Engineer: This site on the bacterial transcription elongation factor GreA mixes nonpolar side chains with exposed backbone and charged arginines. A minibinder has to cover the greasy parts while leaving the polar groups partnered or in water.

The target sequence is: MDRIPITKEGLEKLKEELVRLERAERPANIRAIEEARGHGDLSENAEYHAAKERQSFLDGRINELRMIIGKAEVIATDDSPSDRVVFGRTVKLYDISTEQEFQYQLLGPYESDPDKGRISVTSPLGQALIGTRVGDEVRVRTPRGVQEFEILEIR

The starting binder is: SKHFSDAEYQELFKSPKYQVAEKAYMRYFLTGSAEDLEKVKAAIAKLSDKEADMVYDSFYQFQ

Structure prediction before any mutation:
Amino acid sequence: MDRIPITKEGLEKLKEELVRLERAERPANIRAIEEARGHGDLSENAEYHAAKERQSFLDGRINELRMIIGKAEVIATDDSPSDRVVFGRTVKLYDISTEQEFQYQLLGPYESDPDKGRISVTSPLGQALIGTRVGDEVRVRTPRGVQEFEILEIR
Amino acid sequence: SKHFSDAEYQELFKSPKYQVAEKAYMRYFLTGSAEDLEKVKAAIAKLSDKEADMVYDSFYQFQ
């Protein structure tokens, strides 16, 4: 029920990040904290406070990665033709009002990167696109109003 | 009918704090992550009460 969809490549990247944080970043942070303690006066020690903030970030990210990896469900993807937008596919959209085309690949929530055209199947846009076919019109709410898209192509 | 005029929305859209909230929402719109949603909430919390009402009204327009 609480499975997190992700590609094999995406899961491997998250596992690599976890290993790096646990084996390099956290030990370095521990050494930085111990080194800062050696200078005394912890209440005004900027180096100590920066290291403690880093520790909090590392611990939080490590815990998050462990949760994601433990709940991961790898979804196989391929290039076979598909009638519908499903996980892993790249969709070409036409914004009717601006007359611009966009391309988005639908991936898992923890491997999305909107700047690179990778959106999450769990996002508002991803949810509106899943199950649609070429020629369908999709309406989604944005801060500036309802946008309408036409599905041009599914790869 | 709308609660706010077009002129009021144009003034809102020029606000730097609104633009931060808009960018945060557009990222959430593409990612759907809990982290991005919390950033949207934090950005809206920095708006005035009127501006926040306008943002919520804009997203959920009554027809």

Analyst: A model that predicts structures supplies every pose and binding outcome here, and none is measured. The binder has 63 residues, so any higher number belongs to the target. Binder residues Tyr28 to Thr31, in helix 2, lie against the region around target Ser123 and Leu125. Phe13, Glu22, Tyr25, Met26, Ser58 and Phe59 gather around the target loop carrying Pro143 and Arg144.

Engineer: How does a candidate with R27M and G32I fare?

Analyst: It comes out far behind in the prediction, with no reliable placement on the target. In the parent sequence, Arg27 only grazes Pro114, and loop residue Gly32 skims Thr122 through Pro124. Isoleucine may crowd that turn, though either substitution could be responsible.

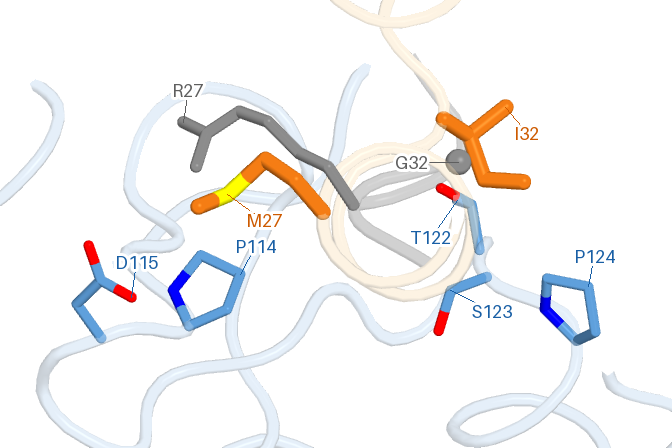
G32I and R27M near target Pro114 and Thr122 through Pro124, with old side chains gray, new ones orange and target residues blue. The close-ups each come from a single predicted structure, whose polar contacts are dashed; the discussion ignores those that don't recur across predictions.

Engineer: What about M26G with F29V?

Analyst: That also falls far behind, and its pose is uncertain. Met26 ordinarily rests on Pro143, while Phe29 covers Pro124, Leu125 and Val140. Shrinking both removes nonpolar surface, and glycine may also loosen helix 2.

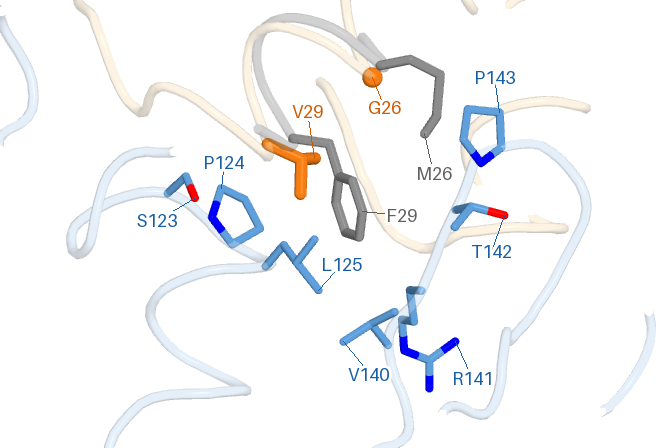
F29V and M26G laid onto the parent pose, beside target Leu125, Val140 and Pro143.

Engineer: And Y28L with F29I?

Analyst: The prediction puts it level with the parent sequence, which stays. Leu28 only brushes Pro124, where tyrosine packs, and Glu22 and Phe59 lose their packing on Pro143. Ile29, however, keeps the backbone hydrogen bonds to Ser123 and Leu125 and lies against Val140 and Thr142, which may be enough to compensate.

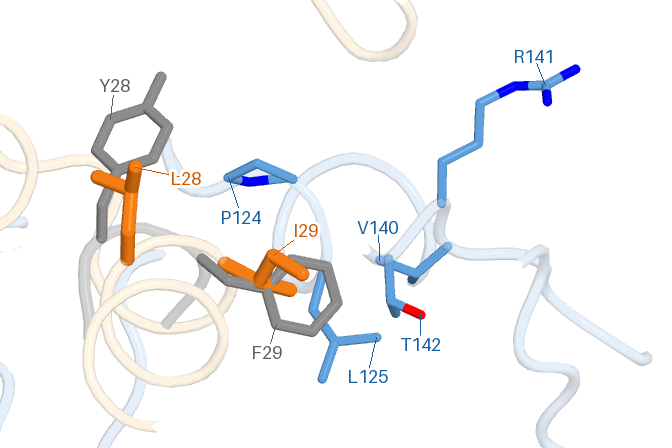
F29I and Y28L beside target Pro124, Leu125, Val140 and Thr142.

Engineer: Where do V20K and S58L land?

Analyst: Behind the parent sequence. Position 20 in helix 2 has no lasting target contact either way. Ser58, in helix 4, hydrogen-bonds to the Pro143 backbone, whereas leucine has no hydroxyl and hardly reaches that residue.

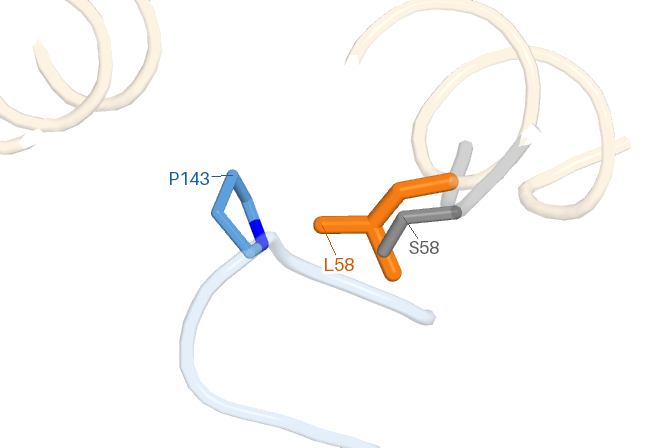
S58L near target Pro143, with the old binder laid onto the new pose.

Engineer: Suppose the pair is Y25L and S58D.

Analyst: Then the candidate drops far behind, with no dependable pose. Both original residues engage Pro143, Tyr25 by packing and Ser58 by its hydrogen bond. Losing the ring could hurt, as could putting a negative charge near backbone carbonyls.

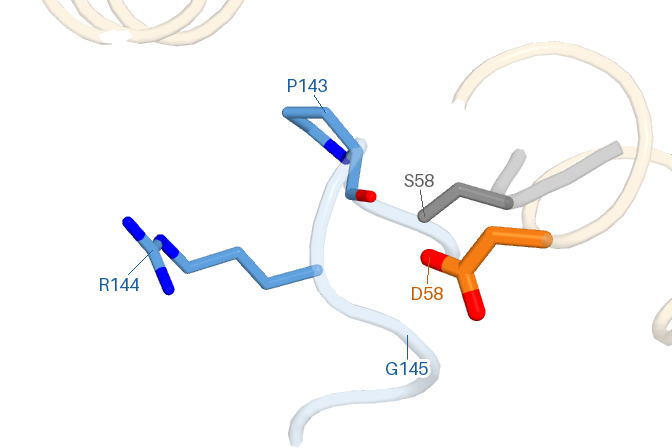
S58D beside target Pro143, Arg144 and Gly145.

Engineer: How about S58A with Y60W?

Analyst: That comes out about even and is not kept. Ala58 gives up the bond to Pro143 and just grazes Arg141, as does either aromatic residue at loop position 60. Leu30 also slips off Leu125. The serine's bond therefore seems dispensable in this setting.

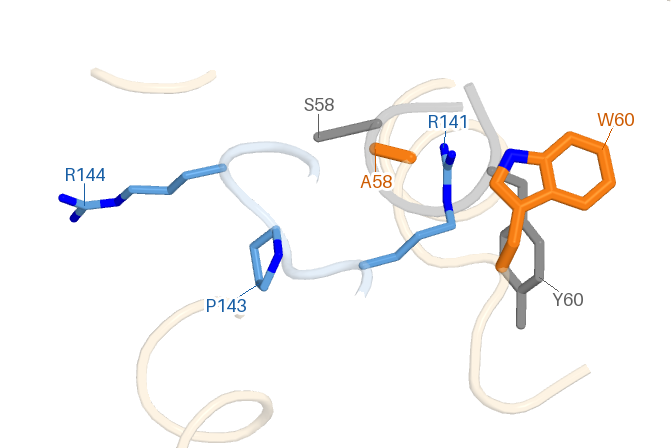
S58A and Y60W near target Arg141, Pro143 and Arg144.

Engineer: What happens with F13Q and Y18N?

Analyst: They come out behind in the prediction. Phe13, in helix 1, lies against Arg144, and Tyr18, in helix 2, lightly touches Pro143 and Arg144. Neither replacement holds a contact, probably because these amides lack the broad face of an aromatic ring.

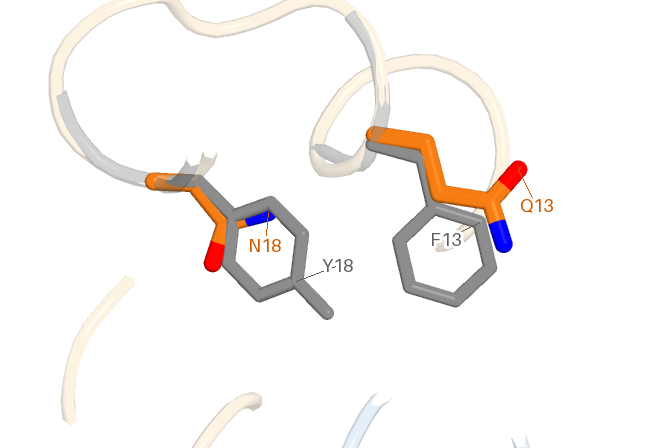
F13Q and Y18N, with the old binder laid onto the new pose and no target residue close enough to draw.

Engineer: And F59L together with Y60P?

Analyst: This candidate comes out ahead and becomes the parent sequence. Phe59 packs only on Pro143, but Leu59 spans Arg141, Thr142 and Pro143, and Pro60 settles against Arg141. Tyr18 also gains packing on Pro143, and Phe29 on Thr142. Leucine may fit the target loop more closely while proline stiffens the binder's own, but their contributions cannot be separated here.

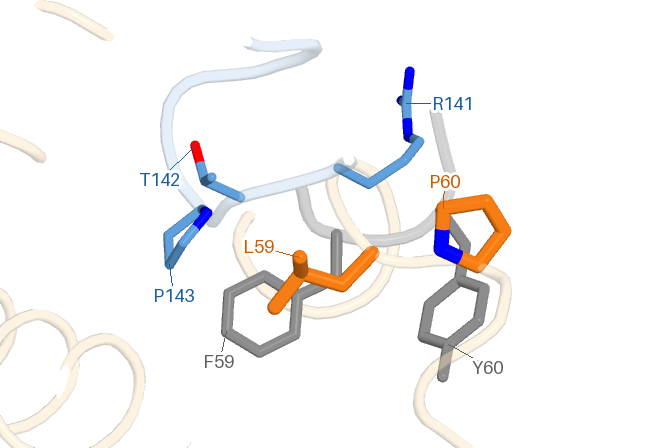
F59L and Y60P beside target Arg141, Thr142 and Pro143.

Engineer: From there, what do M26F and L30W do?

Analyst: They leave the candidate far behind, without a trustworthy pose. Met26 now sits on Thr142. Leu30 nestles against Tyr104, Pro114 and Ile119 while its backbone bonds to Ser120 and Ser123. Larger rings plausibly prevent that close approach.

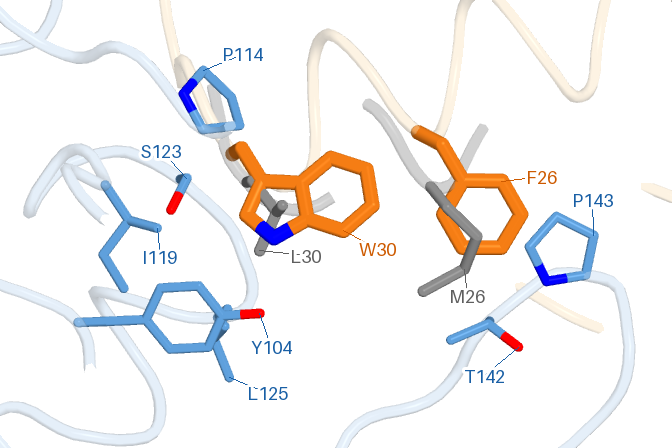
L30W and M26F among target Tyr104, Pro114, Ile119 and Thr142.

Engineer: What about K17N with M26L?

Analyst: The prediction is essentially unchanged, so the parent sequence stays. Position 17 has no stable target contact with either residue. Leu26 and Phe29 both lose Thr142, while Tyr25 gains a hydrogen bond to the Arg141 backbone, perhaps offsetting the loss.

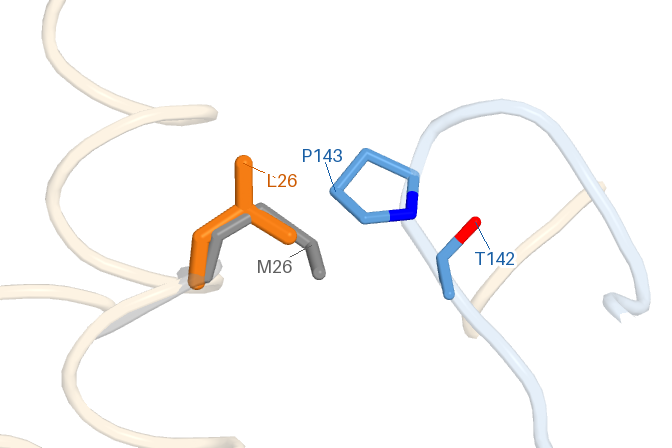
M26L near target Thr142 and Pro143.

Engineer: How does Y56G do alone?

Analyst: It moves ahead and is carried forward. Neither tyrosine nor glycine at this helix 4 position holds a target contact, so direct contacts do not explain it. Tyr25 gains the bond to the Arg141 backbone, suggesting that removing the ring lets other residues adjust.

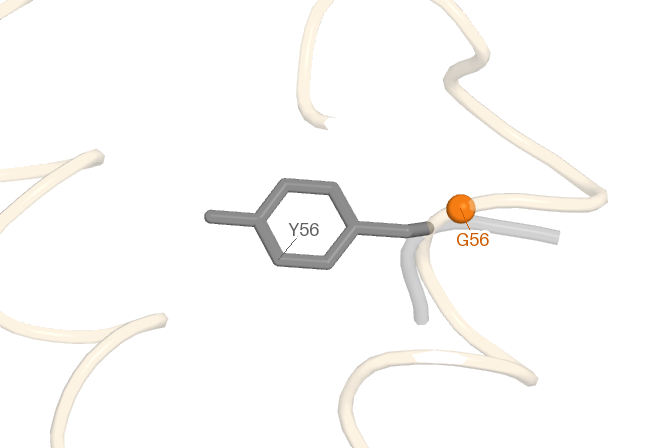
Y56G, with no target residue close enough to draw.

Engineer: And D6E with S58L?

Analyst: That pair ends up behind. Position 6 in helix 1 stays out of the interface. Ser58 both bonds to and packs against Pro143, whereas Leu58 only skims the loop. Tyr18 picks up a bond to the Pro143 backbone, apparently too little to compensate.

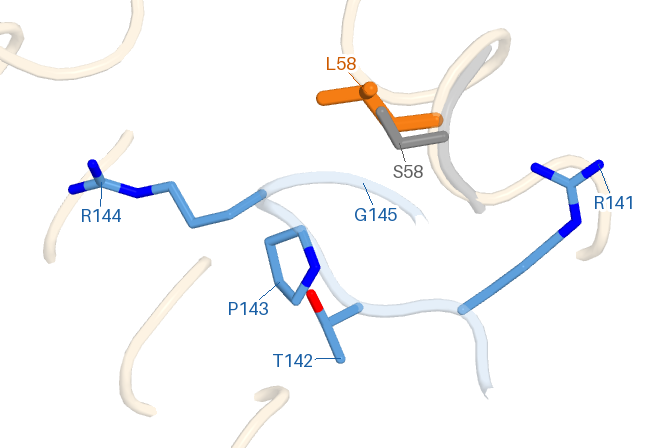
S58L beside target Arg141 through Gly145.

Engineer: What if S58L comes with D57V?

Analyst: Again the prediction places it behind. Position 57 grazes Arg141 before and after. Leu58 does pack on Pro143 here, and Tyr18 bonds to that backbone, but the serine's bond is gone. Leu58 trails with three different partners, which suggests it suits this spot poorly.

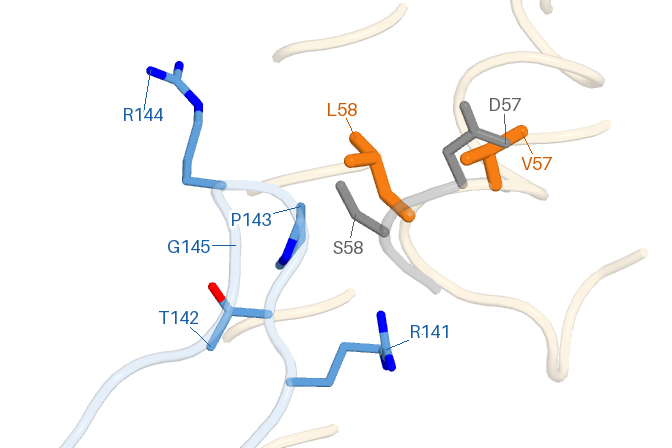
S58L and D57V beside target Arg141 through Gly145.

Engineer: Where does E22R with L59F stand?

Analyst: Far behind. Glu22, in helix 2, forms a salt bridge with Arg144, and arginine replaces that attraction with neighbouring positive charges. Phe59 keeps only Pro143 from leucine's contacts, and Tyr18 loses its packing there. Repulsion and poorer packing probably both contribute.

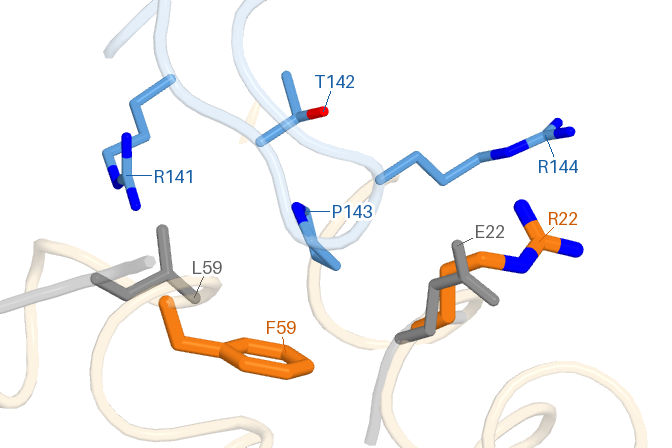
E22R and L59F near target Arg141 through Arg144.

Engineer: How about Y18F with D57V?

Analyst: This comes out ahead in the prediction, and both substitutions join the parent sequence. Phe18 packs against Arg144 as well as Pro143, while Val57, like aspartate, only brushes Arg141. Dropping the hydroxyl may let the ring sit closer, although valine could contribute too.

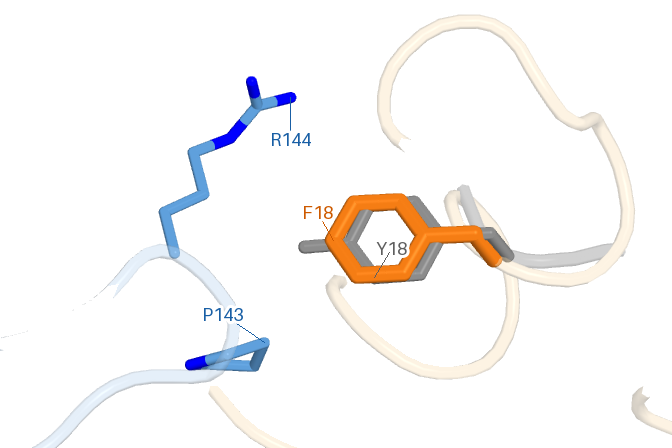
Y18F beside target Pro143 and Arg144.

Engineer: What follows from F13M and F29I?

Analyst: The candidate falls far behind. Met13 loses Arg144, Phe18 leaves the loop, and Glu22 stops packing on Arg144, although Tyr9 and Tyr25 gain loop contacts. Ile29 keeps its backbone bonds but no longer packs on Leu125. Since the earlier Ile29 candidate holds level, disruption around Arg144 seems the likelier cause, though the backgrounds differ.

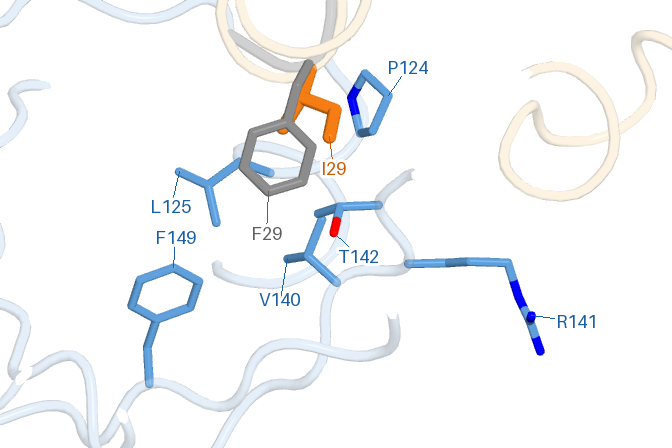
F29I among target Pro124, Leu125, Val140 and Phe149.

Engineer: And Y28Q by itself?

Analyst: It comes out behind. Tyr28 rests on Pro124, which glutamine scarcely touches, and the Phe29 backbone loses its bond to Ser123. A ring against the proline may steady this end of helix 2.

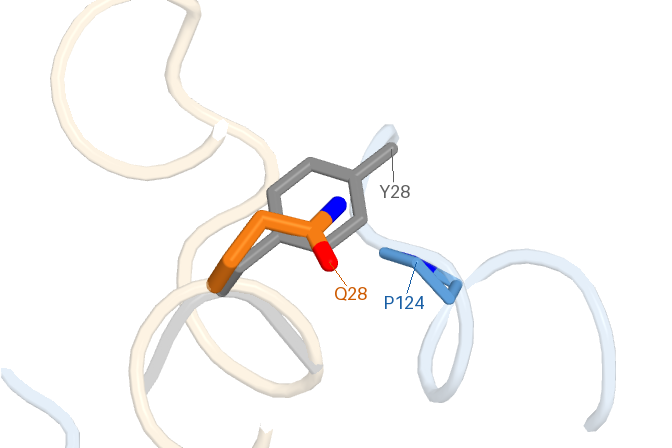
Y28Q beside target Pro124.

Engineer: What about Y28F with L59F?

Analyst: The prediction has it far behind. Phe28 still covers Pro124, but Phe59 contacts only Arg141 and Thr142, and Ser58 loses both its bond and its packing at Pro143. That points toward the bulkier residue at 59, without isolating it.

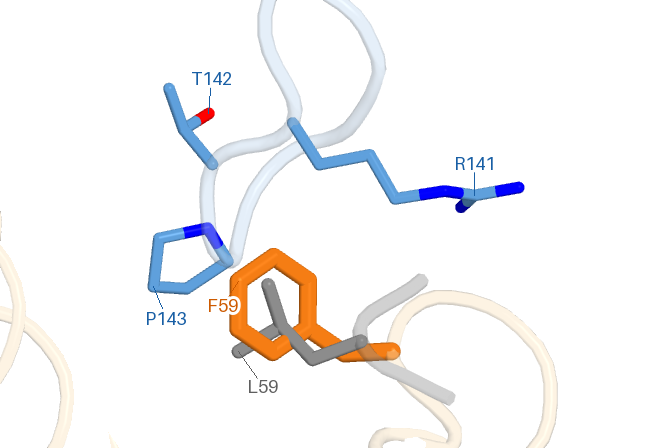
L59F beside target Arg141, Thr142 and Pro143.

Engineer: How do F29Y and L59Y fare?

Analyst: They too land far behind. Tyr29 preserves phenylalanine's contacts, and Tyr59 keeps leucine's while adding bonds to the Arg141 and Thr142 backbone. Yet Ser58 loses its hold on Pro143, and Pro60 its packing on Arg141. The new bonds may come at the cost of displacing these neighbours.

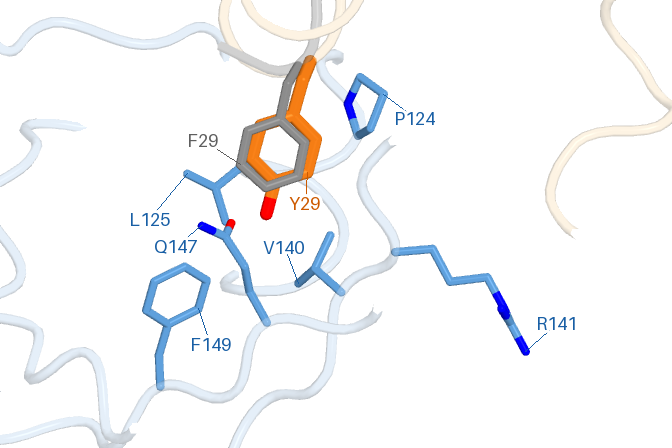
F29Y among target Pro124, Leu125, Val140, Gln147 and Phe149.

Engineer: Which candidate leads overall?

Analyst: The one carrying Y18F, Y56G, D57V, F59L and Y60P. It comes out far ahead of the start, with a confidently predicted interface.

Its sequence is: SKHFSDAEYQELFKSPKFQVAEKAYMRYFLTGSAEDLEKVKAAIAKLSDKEADMVGVSLPQFQ

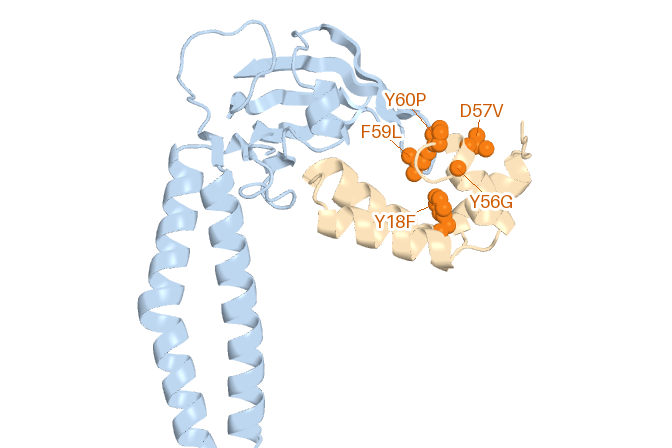
The whole final complex, with the target pale blue, the binder pale orange and side chains that differ from the start as orange spheres.

Engineer: So what does this target want from a binder?

Analyst: The predictions favor two adjoining grips. In one, Tyr28 lays a ring on target Pro124, Phe29 covers Leu125 and Val140, and Leu30 fits against Tyr104, Pro114 and Ile119, with binder backbone bonds to Ser120, Ser123 and Leu125. The other surrounds the target's Arg141 to Arg144 stretch, using phenylalanines at 13 and 18, a negative charge at 22, hydrogen-bonding Tyr25, a small residue at 58, and leucine and proline at 59 and 60. Away from direct contact, glycine is favored over tyrosine at 56.

The predictions argue against glutamine at 28 and, less directly because the substitutions come in pairs, a positive charge at 22, leucine or aspartate at 58, aromatic rings at 59, and extra bulk at 26, 30 or 32.